# Side-chain replacements in a minibinder against a PAS sensor domain

The target was a PAS sensor domain-containing protein from Chloroflexota.

Target sequence: MEHDEIYRTIMDASPEATVWAGADGMIRYWNQGAEEMFGFTRDEALGQSLDLIIPENLRARHWEGYDRVMVKGEPSRYGRREMLKVPALRKDGTRMSVEFTLQMVQHPEHGLTAVAVLRDASEAFNELRELRKQLAVFQAAAKDAPAT

Starting binder sequence: MSEEIKKEFREFKGLLEDMEKEATDPEERREVEELAELLARVEEMIENGGDREEIEEYLRALSEFVEYATAGGFSEYAIYLEDVIDAIREYIR

Predicted structure:
């Protein structure tokens, strides 16, 4: 009893975003970290499709992979320690880069549940892209420099 | 080629189009071009009824370059590209 309460408190208040979704792709859990990361409150997110945070151009491919595991029962191709990377959307429509681990858990009342622990990787991702842009400019300038 | 496998090639090409739009420098554009070339070689081998071992060799080269490109600026596409490669690999098995 007390252990169940402390686990809920830790998960709910965690700065690490945690999202659960069922076989139907509907959000079943959305903690404070997820609210802060994506901008949707728990009340706004619960019961909504994961489409809420997936860029439109990637939704079809996401659902093909998701349904293969969650509906057709195929084994996940990803280990629970593997860090996955995808683009995502905030509530204000801005694009973000997300890193996450994924675990499948059998929920006693709701069945097979996808559990993601996520972090916003946008700052590091954008910094890396900016550095690559600067390097490409320097390399192009060096090749065009006059020989003297 | 069957419509199932043609769908996978179209999906890979669609991903490459999205990546090209998002490419921020000439190196990323070259990576998309190399992925497109490798994909085309796999597609040609399958269409021409090529040897299964040769097709696997081109698929491995494609997969290795996906790992290279997604270790950098295209890391957000790794899951999607790998899923398509796996589907093509299942087709030729």
């Amino acid at each position: 009893m007390e252990h169940d309460e402390i686990y809920r408190t830790i998960m709910d208040a965690s700065p690490e975003a945690t999202v659960w979704a069922g076989a139907d792709g509907m959000i079943r859990y959305w903690n404070q970290g997820a609210e802060e990361m994506f901008g949707f409150t728990r009340d706004e997110a619960l019961g909504q499709s994961l489409d809420l945070i997936i860029p439109e151009n990637l939704r079809a491919r996401h659902w093909e992979g998701y349904d293969r595991v969650m509906v057709k029962g195929e084994p996940s191709r990803y280990g629970r320690r593997e860090m996955l990377k995808v683009p995502a959307l905030r509530k204000d429509g801005t694009r973000m880069s997300v890193e996450f681990t994924l675990q499948m858990v059998q929920h006693p009342e709701h069945g097979l549940t996808a559990v993601a622990v996520l972090r916003d990787a946008s700052e590091a991702f954008n910094e890396l892209r900016e550095l690559r842009k600067q390097l490409a400019v320097f390399q192009a300038a060096a090749k065009d420099a006059p020989a003297t | 080629m069957s419509e199932e496998i043609k769908k996978e090639f179209r999906e890979f090409k669609g991903l490459l189009e999205d990546m090209e739009k998002e490419a921020t420098d000439p190196e990323e554009r070259r990576e998309v071009e190399e992925l497109a070339e490798l994909l085309a070689r796999v597609e040609e081998m399958i269409e021409n009824g090529g040897d299964r071992e040769e097709i696997e060799e081109y698929l491995r080269a494609l997969s290795e370059f996906v790992e290279y490109a997604t270790a950098g600026g295209f890391s957000e596409y790794a899951i999607y590209l790998e899923d398509v490669i796996d589907a093509i690999r299942e087709y030729i098995r």

All structures and changes in binding were predicted by computation, and none was confirmed by measurement.

## 1. Position 28

In the calculations, p.Glu28Arg appeared to compromise binding. Glu28, in the binder's second helix, had formed a salt bridge with target Arg129, whereas the new design could not be placed reliably. Reversing the charge probably turned attraction into repulsion. The starting design remained the running best.

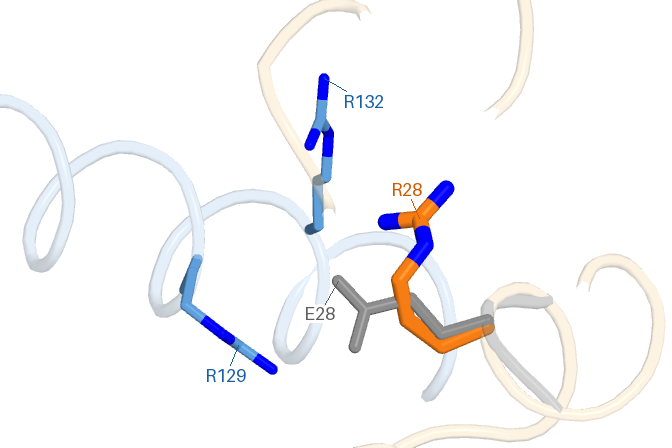
The p.Glu28Arg variant laid onto the earlier pose near target Arg129 and Arg132, with the old side chain gray, the new one orange and target residues blue. These views use one predicted model apiece and draw its polar contacts as dashes; some don't hold up in repeat predictions, and the text doesn't count them.

## 2. Position 18

With p.Asp18Lys, the binder was predicted to be a looser partner. Asp18, in the first helix, had hydrogen-bonded to target Asn57. Lysine is longer, positive and unable to accept such a bond, which may explain why no dependable complex emerged. It was discarded.

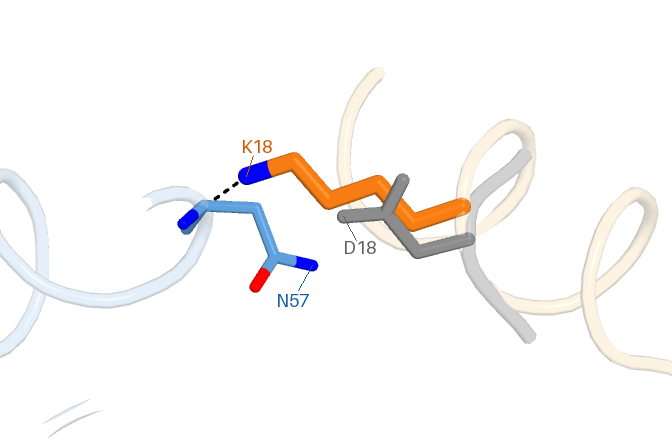
The p.Asp18Lys replacement beside target Asn57.

## 3. Position 83

The replacement p.Asp83Lys made the modelled binder bind worse. Asp83, in the fourth helix, had paired with target Arg77, and with lysine the binding geometry became uncertain. The site seemed to need a negative charge, and aspartate was retained.

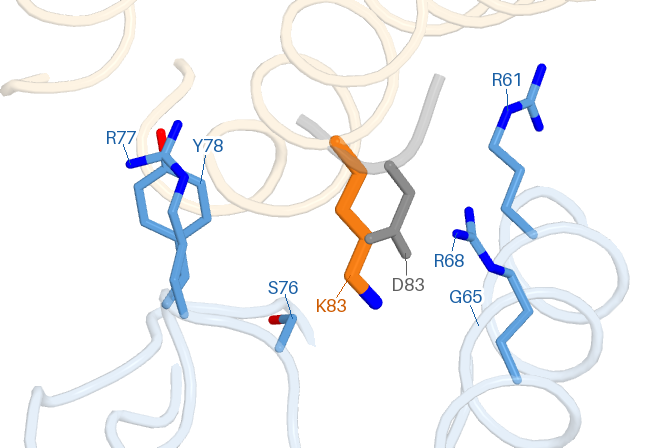
The p.Asp83Lys replacement near target Arg61, Arg68, Arg77 and Tyr78.

## 4. Positions 76 and 79

Together, p.Glu76Leu/p.Ile79Val appeared to weaken predicted binding. In the fourth helix, Glu76 had rested against target Val86, Pro87, Ser97 and Phe125 and hydrogen-bonded to Ser97, while Ile79 lay against target Tyr78 and Leu84. The pair removed a polar group and shortened a hydrophobic side chain, but without a trustworthy pose neither could be singled out. Both were dropped.

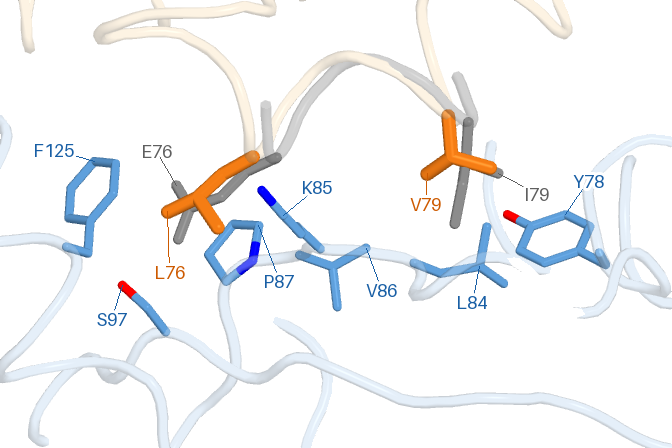
The p.Glu76Leu/p.Ile79Val replacements among target Tyr78, Leu84, Val86, Pro87, Ser97 and Phe125.

## 5. Positions 11, 28, 76 and 80

Carrying p.Glu11Gln/p.Glu28Ala/p.Glu76Arg/p.Tyr80Arg, the binder was expected to be a far looser partner. Glu11 and Glu28 had formed salt bridges with target Arg61 and Arg129, respectively, and Tyr80 had contacted target Leu58, Arg61, His62 and Val86. No credible placement was obtained. Removing three acids and adding two arginines plausibly clashed with this arginine-rich surface, although the individual costs were unresolved. The running best stood.

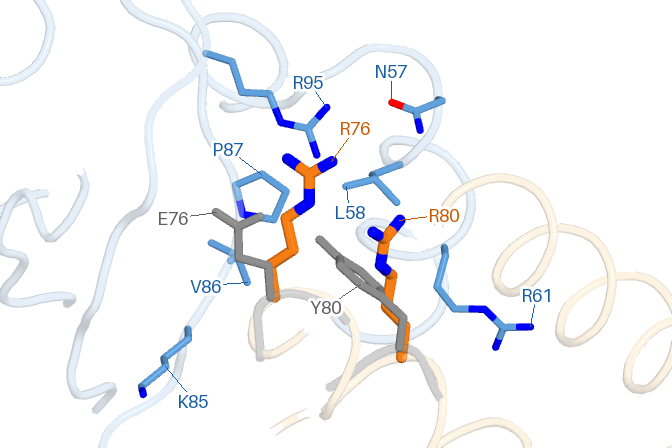
The p.Glu76Arg/p.Tyr80Arg replacements laid onto the earlier pose near target Leu58, Arg61, Val86 and Pro87.

## 6. Position 22

The replacement p.Glu22Tyr made the binder bind better in the prediction. In the first helix, Glu22's salt bridge with target Arg95 gave way to packing by the tyrosine, and the backbone hydrogen bond to target Arg129 survived. Binder Asp18 took over the salt bridge and binder Tyr77 gained a hydrogen bond to Arg95, while binder Thr24 stopped packing against target Lys133. The ring thus seemed to add contact surface without leaving Arg95 unpaired. This design became the running best.

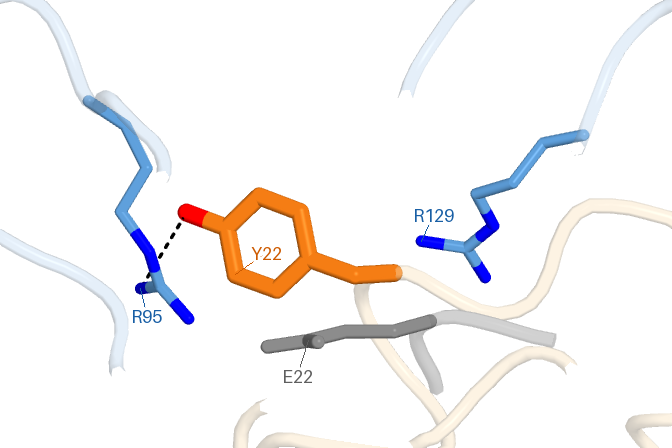
The p.Glu22Tyr replacement with target Arg95 and Arg129.

## 7. Position 73

According to the model, p.Gly73His boosted binding. Gly73, early in the fourth helix, had only grazed target Phe125, Arg129 and Arg132. Histidine lay against Arg132, presumably supplying surface that glycine lacked, and was carried forward.

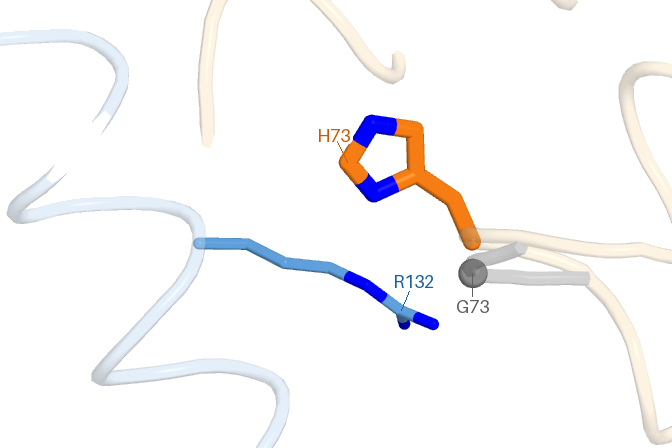
The p.Gly73His replacement beside target Arg132.

## 8. Position 72

Introducing p.Gly72Pro gave a much looser predicted partner. Gly72's backbone hydrogen bond to target Arg132 was exchanged for packing, and binder His73 gained a hydrogen bond to that arginine. Elsewhere, binder Asp18 lost its packing against target Asn57, and binder Glu76 its hydrogen bond to target Ser97. In this sequence context, the rigid proline may have disturbed how the fourth helix sat. The running best was unchanged.

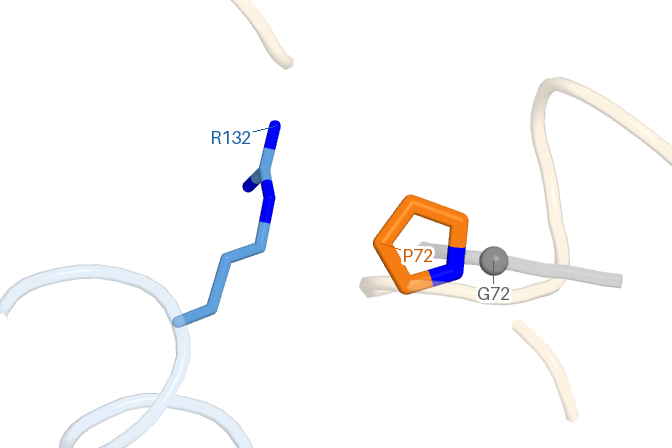
The p.Gly72Pro replacement beside target Arg132.

## 9. Position 79

The replacement p.Ile79Asp made the computed binding far worse. Isoleucine had covered target Tyr78 and Leu84, and the aspartate design yielded no convincing complex. A charge was probably costly against this hydrophobic patch, however well acids suited the nearby arginines. Ile79 was kept.

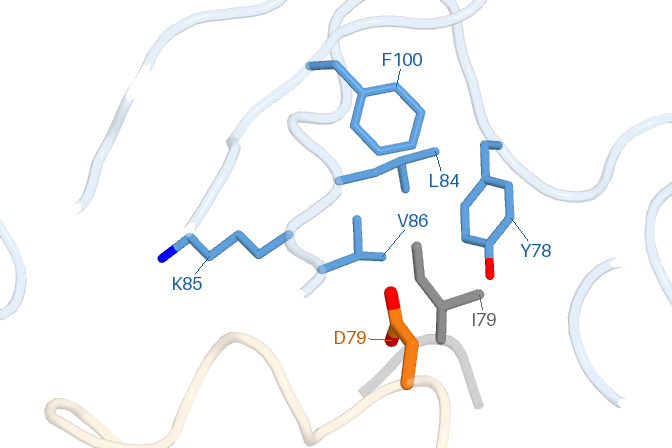
The p.Ile79Asp replacement near target Tyr78, Leu84, Val86 and Phe100.

## 10. Positions 14, 70, 72 and 87

In the calculations, p.Gly14Ala/p.Thr70Pro/p.Gly72Pro/p.Ala87Asp appeared to boost binding. Ala14, like the glycine before it, only brushed target Asn57, and loop position 70 still made no stable contact. Pro72 gave up the backbone bond to target Arg132 and lay against target Leu128. Position 87 in the fourth helix, previously without a lasting contact, now formed salt bridges with target Arg61, Arg68 and Arg77, despite approaching target Glu64.

Binder Glu31 also paired with Arg132, and binder His73 packed against and hydrogen-bonded to target Arg129. Hydrogen bonds from binder Asp18 to target Asn57 and from binder Thr24 to target Lys133 were lost. Asp87 was a plausible contributor, but no design isolated it, and Pro72 had been harmful alone. All four replacements entered the running best.

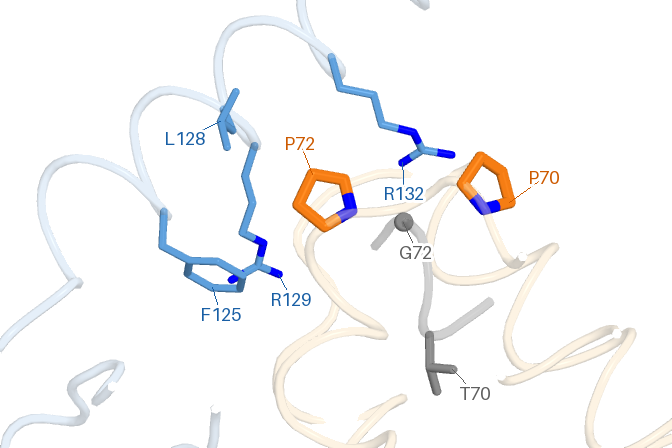
The p.Thr70Pro/p.Gly72Pro replacements near target Phe125, Leu128, Arg129 and Arg132.

## 11. Position 83

With p.Asp83Asn, the target was predicted to find the binder a far looser partner. Asp83 had by now formed salt bridges with target Arg68 and Arg77, whereas asparagine only hydrogen-bonded to target Tyr78. Binder Asp18 regained its bond to target Asn57, and binder Tyr77 lost contact with target Leu58. Because the two side chains are similar in size, the missing charge was the likely cause. Aspartate stayed.

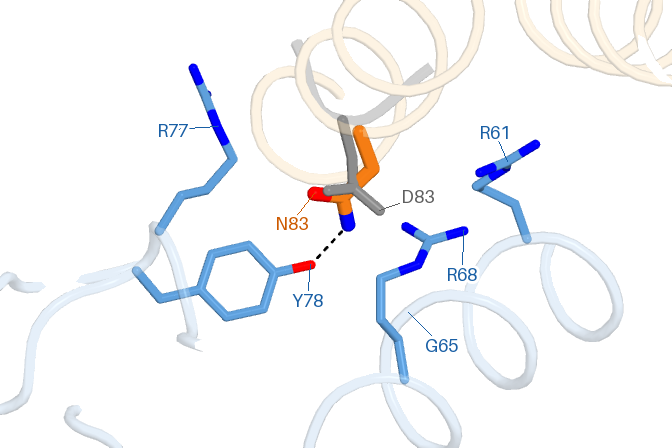
The p.Asp83Asn replacement near target Arg61, Arg68, Arg77 and Tyr78.

## 12. Positions 11 and 76

The combination p.Glu11Ile/p.Glu76Leu made the modelled binder bind better. In the first helix, Glu11 had paired with target Arg61 but sat close to the like-charged target Glu64, whereas Ile11 simply packed against target Ala60 and Arg61. Leu76 traded the hydrogen bond to target Ser97 for packing and still covered target Lys85, Val86, Pro87 and Phe125.

Binder Ala14 and Leu15 settled against target Asn57 and Leu58, respectively. Salt bridges from binder Glu8 to Arg61 and from binder Asp83 to target Arg68 disappeared, as did binder Tyr80's contact with target His62. Reduced repulsion and better nonpolar matching may have outweighed these losses. Leu76 had also appeared in the weaker design 4, so its own contribution remained uncertain. Both replacements were adopted.

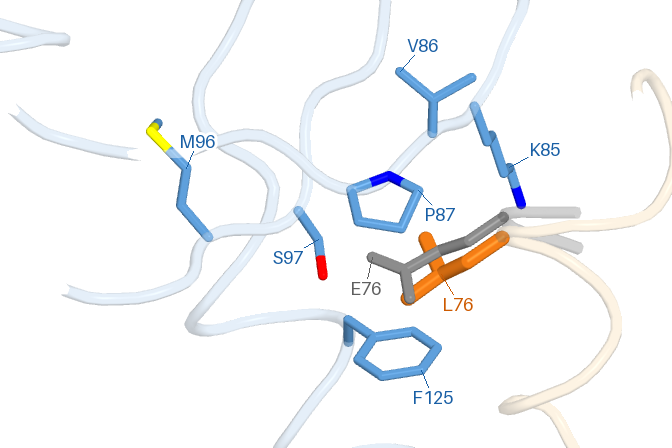
The p.Glu76Leu replacement among target Lys85, Val86, Pro87, Ser97 and Phe125.

## 13. Position 83

According to the model, p.Asp83Gln compromised binding. Asp83 had formed salt bridges with target Arg61 and Arg77 and a hydrogen bond to target Tyr78. Glutamine hydrogen-bonded to Arg61 and packed against it and Tyr78, while binder Glu82 picked up a bond to Tyr78. These neutral contacts apparently could not replace the ion pairs, and the running best was retained.

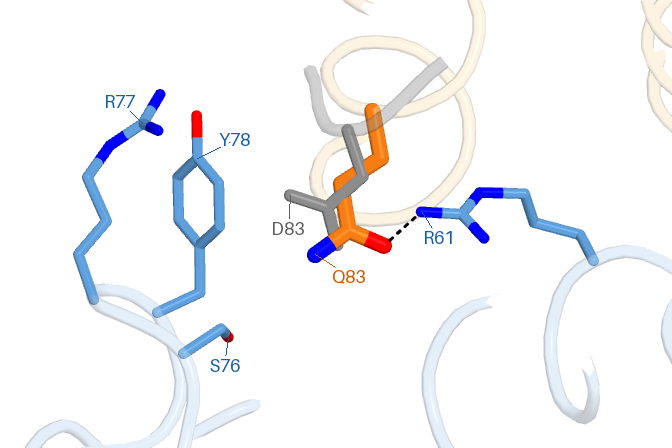
The p.Asp83Gln replacement near target Arg61, Arg77 and Tyr78.

## 14. Positions 8 and 83

Engineering p.Glu8Leu/p.Asp83Gln into the binder gave a far looser predicted partner. Glu8, in the first helix, had only sat near the like-charged target Glu64, and leucine made no persistent contact. Gln83 again forfeited the salt bridges and engaged only target Arg61. Binder Leu15 and Tyr80 gained packing against target Arg61 and His62, respectively. The larger loss than with Gln83 alone suggested an added cost from Leu8, which the contacts did not clearly explain. Neither replacement was kept.

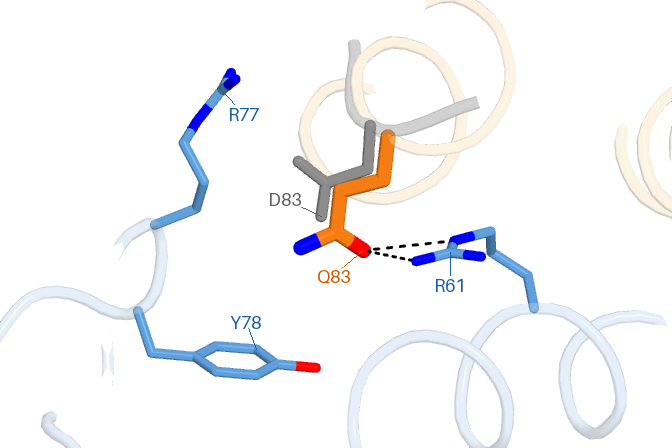
The p.Asp83Gln replacement in this double variant, near target Arg61, Arg77 and Tyr78.

## 15. Position 84

The replacement p.Val84Ser made the binder bind better in the prediction. Val84, in the fourth helix, had leaned on target Arg61, whereas serine hydrogen-bonded to it. Arg61 also regained its salt bridge with binder Glu8 but lost the one with binder Asp83. Binder Leu15 shifted from target Leu58 to Arg61, and binder Glu27 packed against target Arg132. A small hydroxyl group probably suited the arginine's charged end better than valine did. Ser84 was carried forward.

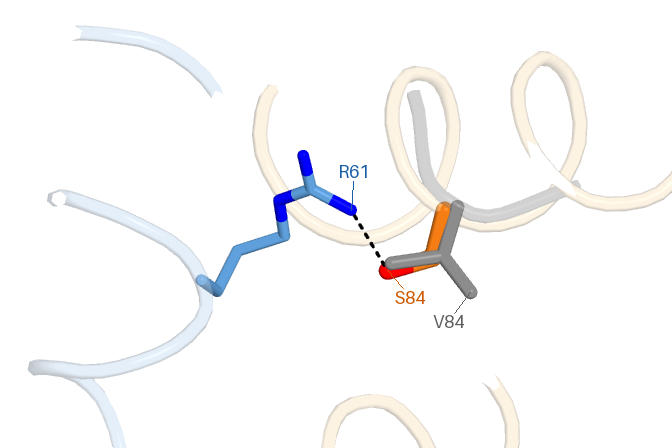
The p.Val84Ser replacement beside target Arg61.

## What the predictions favored

Design 15 was the best overall, with a confidently modelled interface and far better predicted binding than the starting design.

Final binder sequence: MSEEIKKEFRIFKALLEDMEKYATDPEERREVEELAELLARVEEMIENGGDREEIEEYLRALSEFVEYAPAPHFSLYAIYLEDSIDDIREYIR

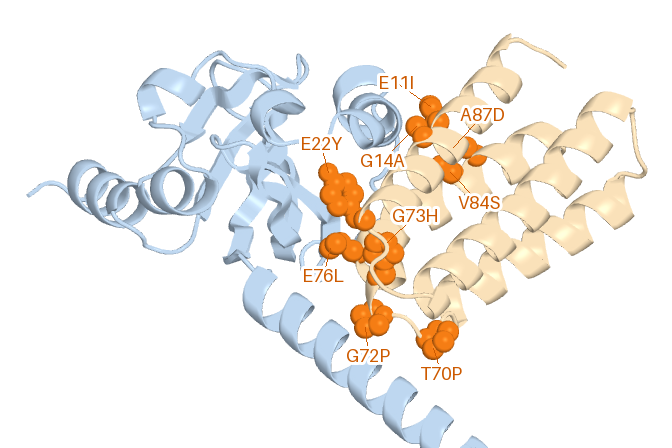
The final complex, with the target pale blue, the binder pale orange and side chains that differ from the start as orange spheres.

The predictions favored acidic binder residues opposite the target's arginines. Asp83, paired with target Arg77, was the clearest case, since lysine, asparagine and glutamine all fared worse. Asp87 faced target Arg61, Arg68 and Arg77, Asp18 faced Arg95, and Glu28 faced Arg129, while binder Asp25, Glu27 and Glu31 surrounded target Arg132.

Between these charged regions, the models favored hydrophobic or aromatic side chains. Binder Ile79 covered target Tyr78, Leu84 and Val86, binder Tyr80 covered Leu58, Arg61, His62 and Val86, and binder Leu76 covered Val86, Pro87 and Phe125. Target arginines also welcomed suitable neutral partners, namely binder Tyr22 against Arg95 and the small, polar Ser84 beside Arg61. His73 helped when introduced, although it was not among the final contacts. Ile11, Leu76 and Pro72 were beneficial only as parts of combinations.

The changes to avoid, on these predictions, were positive charge at binder positions 18, 28 and 83, loss of the acid at 83, an acid at 79, and proline at 72 without accompanying replacements.